Engineer: What is the target?

Analyst: A DUF1801 domain-containing protein from a Microbacteriaceae bacterium, possibly just one domain of it.

Engineer: And the site?

Analyst: A patch of strands, loops and helices rich in aromatic and basic side chains. Structures and outcomes here are all computed rather than measured, with each effect coming from a comparison of predicted interfaces.

Engineer: The target sequence is: MRKLERDEAELYFDLIPKSQAEVLLDLRARLVKLAKAEEDLIISYQLPTIRVEGKNFLAFAAWKDFYSIYLLSGRLGEFIADELTQGDLDKSTLRFAWNERVTDKTLKLLIKAKKEELAAKAR

The starting antibody Fv, numbered sequentially along each chain, is: VH: EVQLVESGGGLMRPGGSLKLSCAASGFDIYYSSMSWVRQTPEKRLEWVAYIGEGDGDTYYADTEKGRFTISRDNAKNTLYLQLSSLKIEDTAMYYCVRSSSPLDGNAYWGQGTSVTVSS VL: DIKMTQSPSSMYASLGERVTFTCKASQDIDDYLSWFQQRPGKSPKTLIYRADDLADGVPSRFSGSGSGQDYSLTISSLEYEDMGVYFCLQQDNHHWTFGGGTKLELK

What do heavy-chain D57M and light-chain H94N do?

Analyst: D57 has no stable contact, and H94 rests against target Q46. The mutant scores about level with the starting design, which remains the baseline. The pose shifts, N94 lies against target Y45, and M57 only grazes target W63.

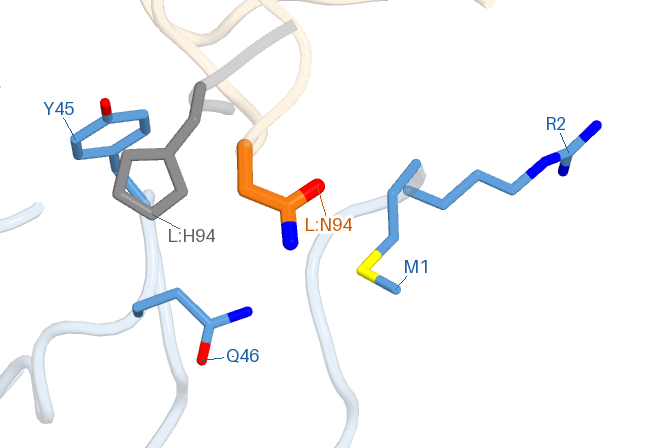
Light-chain H94N near target Y45 and Q46, with the old side chain gray, the new one orange and target residues blue. The close-ups each come from a single predicted structure, whose polar contacts are dashed; the description keeps to bonds found in a majority of the models.

Engineer: What about heavy-chain Y30L with S99H?

Analyst: Y30, in CDR-H1, hydrogen-bonds to target D65 and packs against F66, while S99 has no regular partner. This pair is predicted to impair binding and is dropped. No reliable pose emerges, so any explanation is tentative, but leucine lacks the hydroxyl and ring that suit those target residues.

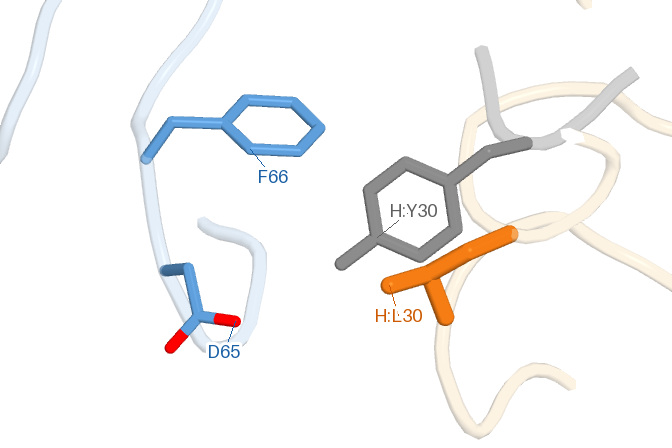
Heavy-chain Y30L with target D65 and F66.

Engineer: And heavy-chain L103I with light-chain Y32P?

Analyst: L103, in CDR-H3, sits against target L47, Y70 and L72, and Y32 brushes target S44 and N56. Predicted binding is essentially unchanged, so the baseline stays. In a shifted pose, I103 keeps the same hydrophobic partners, as its similar size might suggest, and P32 meets target M1 and Y45.

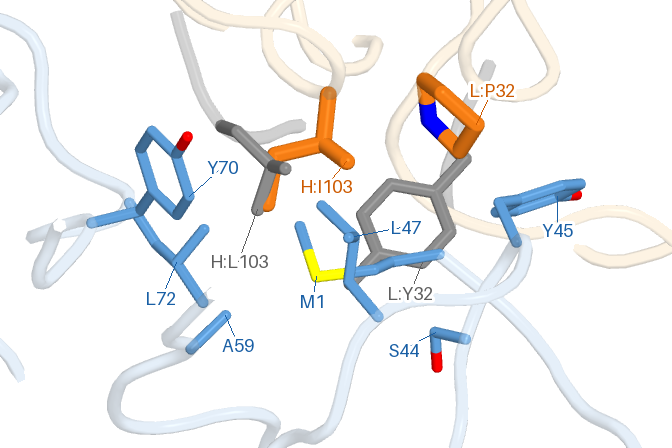
Heavy-chain L103I and light-chain Y32P among target M1, Y45, L47, Y70 and L72.

Engineer: How does heavy-chain S100H fare alongside light-chain Q91N?

Analyst: S100 holds no lasting contact, and Q91 just reaches target Y45. The mutant is predicted to bind better and becomes the baseline. H100 hydrogen-bonds to the backbone of target D90 and packs along D90, K91 and S92, while N91 still only skims Y45. The larger polar ring plausibly bridges a gap serine cannot, though neither substitution is tested alone.

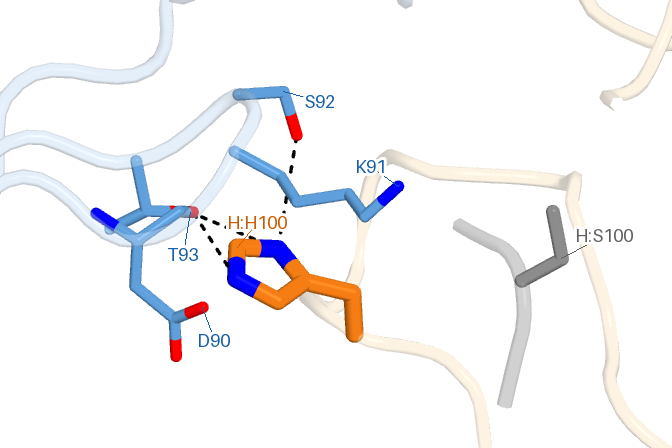
Heavy-chain S100H beside target D90, K91 and S92, with the old binder laid onto the new pose.

Engineer: Suppose heavy-chain D57M is paired with heavy-chain Y59F.

Analyst: Both lie in CDR-H2. Y59 initially hydrogen-bonds to target Q46, but in this baseline neither residue has a steady contact. The pair comes out ahead in the prediction and is kept. F59 packs against target Y45 and Q46, and M57 grazes W63. Heavy-chain Y31 and E53 also gain a backbone hydrogen bond and a salt bridge, respectively, with target R95. Less polar side chains may suit this aromatic surface.

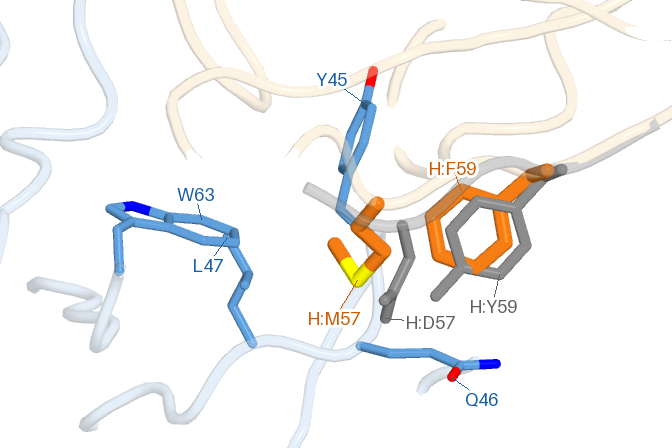
Heavy-chain Y59F and D57M near target Y45, Q46 and W63, with the old binder laid onto the new pose.

Engineer: What happens with heavy-chain Y30I and light-chain D31E?

Analyst: Y30 still engages target D65 and F66. D31 has lost its initial salt bridge to target K55. The mutant scores below the baseline and is set aside. E31 restores that bridge, but I30 finds no stable partner. As with leucine, an aliphatic side chain seems a poor replacement for this tyrosine.

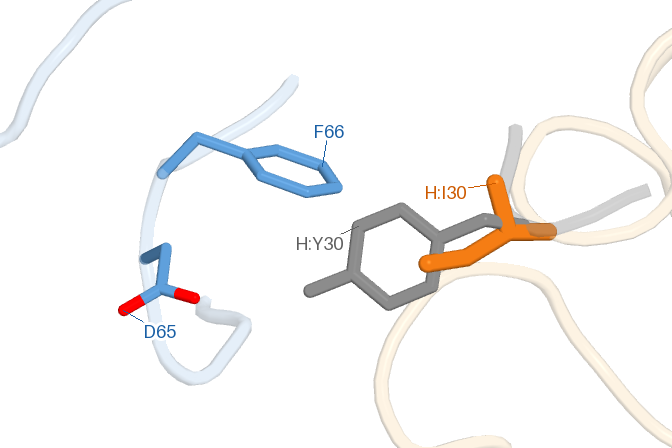
Heavy-chain Y30I with target D65 and F66.

Engineer: What of heavy-chain S101G with light-chain D30E and D92Y?

Analyst: S101 packs against target Y70, and D30 pairs with target K55. D92 has a salt bridge to target R2 and a backbone hydrogen bond to S44. Together the substitutions are predicted to improve binding, and all are carried forward. E30 forms a salt bridge with target R51, lies against K55 and hydrogen-bonds to the N56 backbone. G101 and Y92 make only glancing contact, but heavy-chain R98 gains a salt bridge to target D90, and D104 a hydrogen bond to target S92. Glutamate's reach and glycine's flexibility could both contribute.

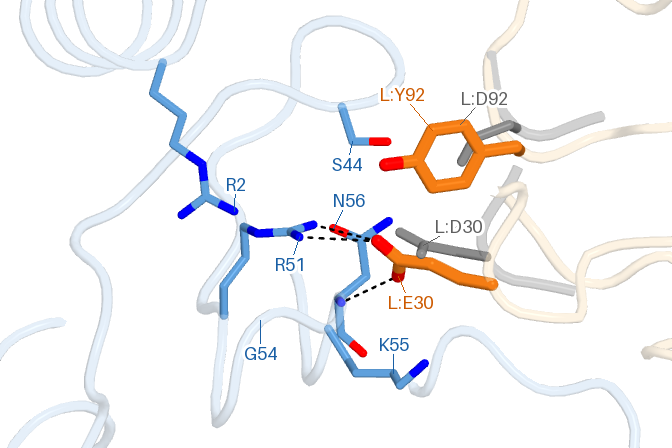
Light-chain D30E and D92Y near target R2, S44, R51, K55 and N56.

Engineer: How about heavy-chain Y31S with E53Y?

Analyst: Y31 packs against target F66 and R95. E53 hydrogen-bonds to target W63, S68 and Y70 and pairs with R95. This mutant is predicted to bind far worse and is discarded. The pose shifts, S31 hardly reaches the target, and Y53 rests on target A62, W63 and K64. A bulky neutral ring probably cannot replace a carboxylate surrounded by hydrogen-bond donors, and losing Y31 may add to the cost.

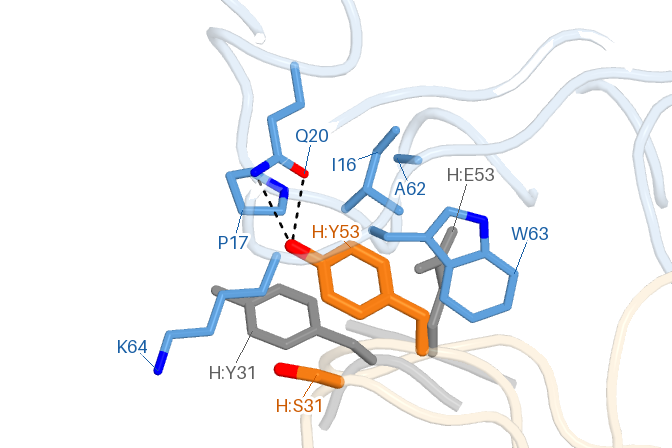
Heavy-chain E53Y and Y31S near target A62, W63 and K64, with the old binder laid onto the new pose.

Engineer: And heavy-chain E53Y with heavy-chain R98N and light-chain Y32V?

Analyst: E53 holds that polar network, R98 pairs with target D90, and Y32 now packs against target L72 and hydrogen-bonds to its backbone. The combination falls far behind in the prediction, leaving the baseline in place. The antibody adopts a different pose, with Y53 at target Y12 and Q46, V32 on target Y45 and N98 unengaged. Removing charged anchors likely unseats it.

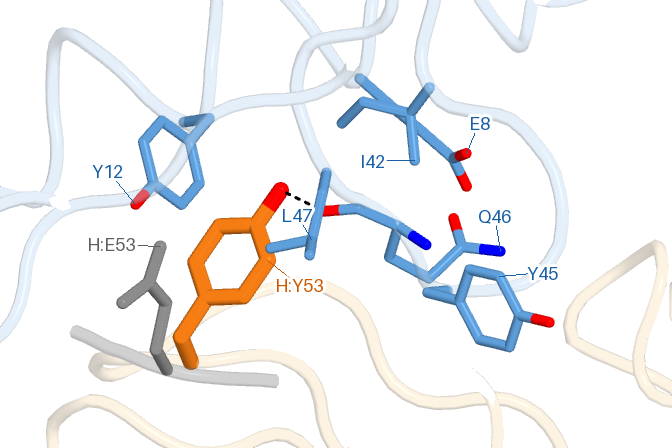
Heavy-chain E53Y near target Y12 and Q46, with the old binder laid onto the new pose.

Engineer: What follows from heavy-chain G101L with light-chain R50H?

Analyst: G101 skims target S92 and T93. R50, in CDR-L2, forms a salt bridge with target E117 and contacts K121, though it sits near the like-charged K114. The pair is computed to be strongly unfavorable and is not kept. H50 retains only a hydrogen bond to K121, L101 packs against target Y45, and heavy-chain H100 loses target D90. Histidine may be too short and weakly charged for E117, while leucine may distort CDR-H3.

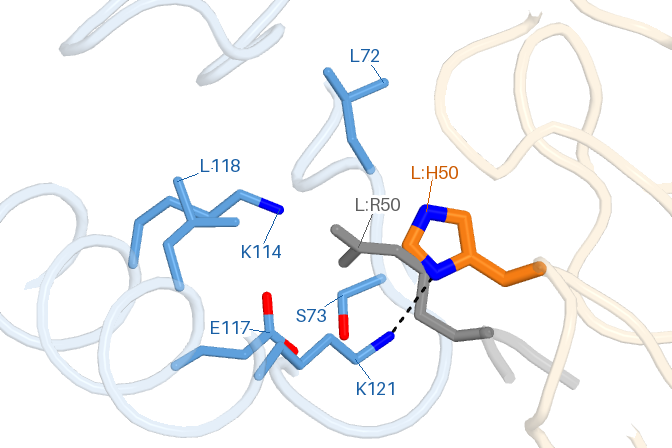
Light-chain R50H near target K114, E117 and K121.

Engineer: What do light-chain E30W and Y49H do?

Analyst: E30 engages target R51, K55 and N56, and the framework residue Y49 lies against target G74 and R75. The mutant scores far below the baseline and is dropped. The pose shifts and H49 loses contact. W30 packs widely against target R2, K3, L4, L41 and R51, but that apparently cannot make up for the lost salt bridge and tyrosine packing.

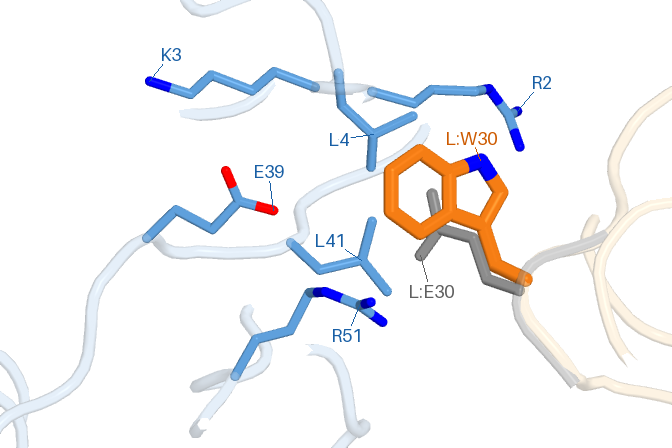
Light-chain E30W among target R2, K3, L4, L41 and R51, with the old binder laid onto the new pose.

Engineer: And heavy-chain G54L with light-chain Y32S?

Analyst: G54 lightly touches target W63 and F66, while Y32 holds target L72. These substitutions are predicted to impair binding severely, so the baseline stands. In a shifted pose, L54 meets target Y12 and L15, S32 has no steady partner, and heavy-chain Y30 leaves target D65 and F66. There may be little room for a side chain at position 54.

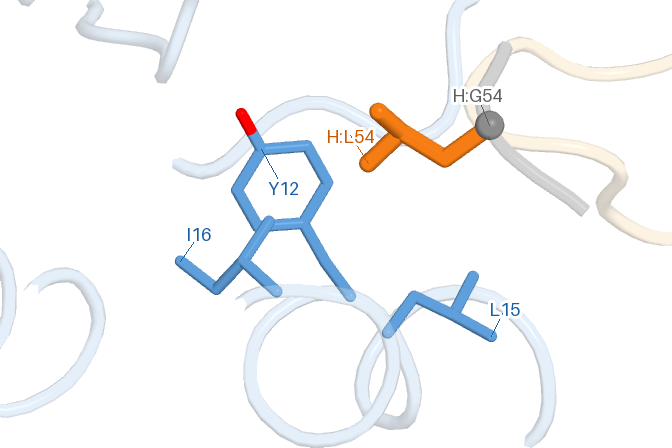
Heavy-chain G54L near target Y12 and L15, with the old binder laid onto the new pose.

Engineer: What if light-chain E30Q comes with light-chain Y32Q?

Analyst: E30 pairs with target R51, and Y32 rests on target L72. Predicted binding is much worse, and neither substitution is kept. Q30 still hydrogen-bonds to the target N56 backbone but loses the salt bridge, and Q32 disengages. Glutamine is nearly glutamate's shape, so this and the tryptophan mutant suggest that charge matters, although both carry a second substitution.

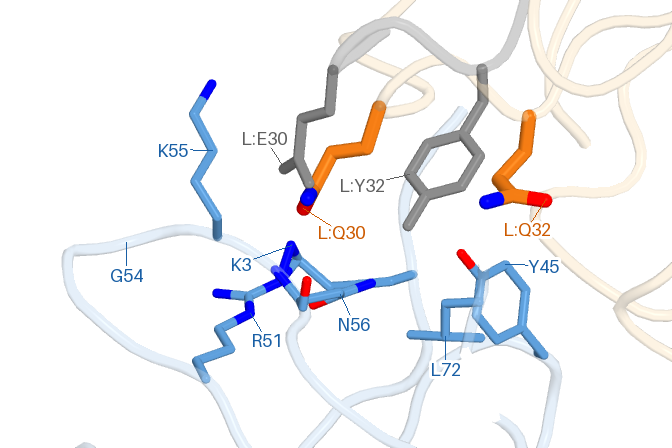
Light-chain E30Q and Y32Q near target R51, K55, N56 and L72.

Engineer: How do heavy-chain Y31D and G54E fare?

Analyst: Y31 lies against target F66 and R95, and G54 grazes target W63 and F66. The mutant comes out far behind in the prediction and is discarded. D31 scarcely reaches R95. E54 packs against W63 and F66, while heavy-chain Y30 and E53 both lose F66. Crowding at 54 and a missing ring at 31 are both plausible causes, consistent with the earlier mutants there.

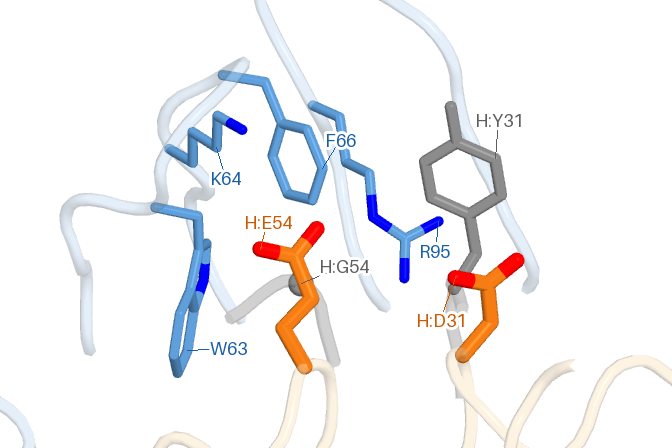
Heavy-chain Y31D and G54E near target W63, F66 and R95.

Engineer: What about heavy-chain A107L with light-chain H94N?

Analyst: A107 has no stable contact, and H94 now rests against target Y45. The pair is computed to be favorable and becomes the baseline. L107 stays unengaged, N94 keeps Y45, and light-chain Y32 loses target L72. These contacts do not explain the gain, and they caution against treating Y32 as an anchor.

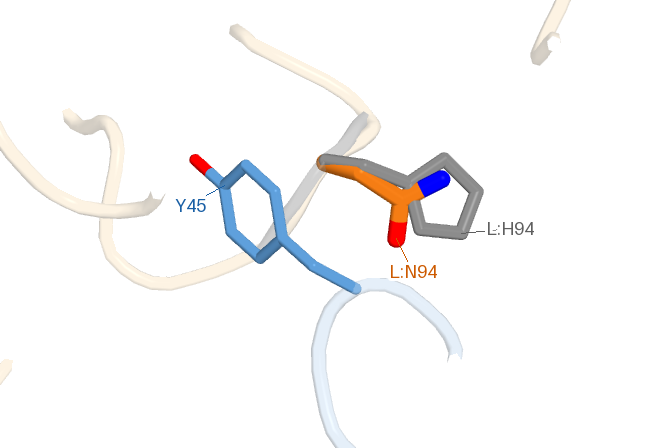
Light-chain H94N beside target Y45.

Engineer: And heavy-chain L103I with light-chain D52N?

Analyst: L103 packs against target Y45 and L72, and D52 forms a salt bridge with target K121. The mutant is predicted to bind worse and is set aside. I103 keeps both partners, N52 only hydrogen-bonds to K121, and CDR-H3 loses contacts with target D90 and S92. Since L103I appears earlier in a neutral mutant, the lost charge is the likelier cause, but that is an inference.

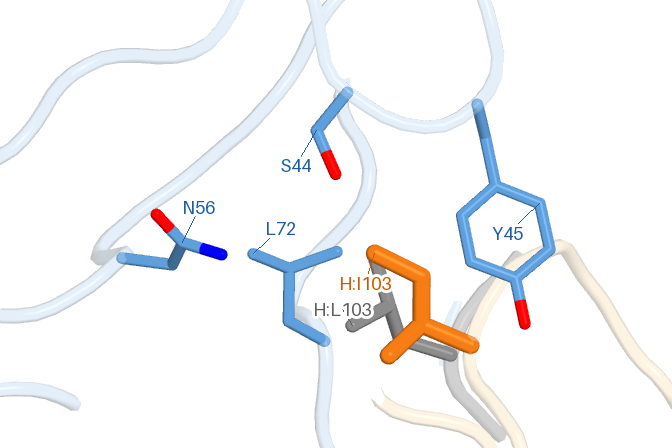
Heavy-chain L103I near target Y45 and L72.

Engineer: Which design is best overall?

Analyst: The one carrying heavy-chain D57M, Y59F, S100H, S101G and A107L with light-chain D30E, Q91N, D92Y and H94N. It is predicted to bind far better than the starting design, with a confidently modelled interface.

Its sequence is: VH: EVQLVESGGGLMRPGGSLKLSCAASGFDIYYSSMSWVRQTPEKRLEWVAYIGEGDGMTFYADTEKGRFTISRDNAKNTLYLQLSSLKIEDTAMYYCVRSHGPLDGNLYWGQGTSVTVSS VL: DIKMTQSPSSMYASLGERVTFTCKASQDIEDYLSWFQQRPGKSPKTLIYRADDLADGVPSRFSGSGSGQDYSLTISSLEYEDMGVYFCLQNYNNHWTFGGGTKLELK

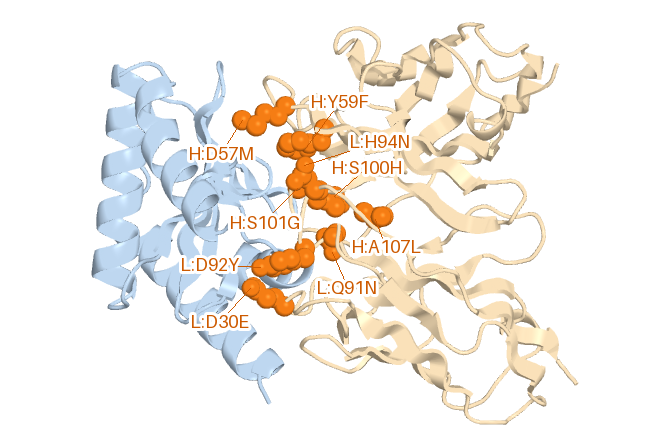
The final complex, with the target pale blue, the binder pale orange and side chains that differ from the start as orange spheres.

Engineer: So what does this target want from a binder?

Analyst: On the heavy chain, the predictions favor tyrosines at 30 and 31 against target D65, F66 and R95, and glutamate at 53 among target W63, S68, Y70 and R95. They favor nonpolar M57, F59, P102 and L103 around target Y45, Q46, W63 and L72, and R98, H100 and D104 along target D90 to T93.

On the light chain, they favor acids facing basic residues, with E30 at target R51 and D52 and D53 at target K121. R50 pairs with target E117, and Y49 covers target G74.

They disfavor neutralizing those charges, replacing the CDR-H1 tyrosines with smaller side chains, or adding bulk at heavy-chain glycines 54 and 101. Because the substitutions come in groups, each single-position preference remains an inference.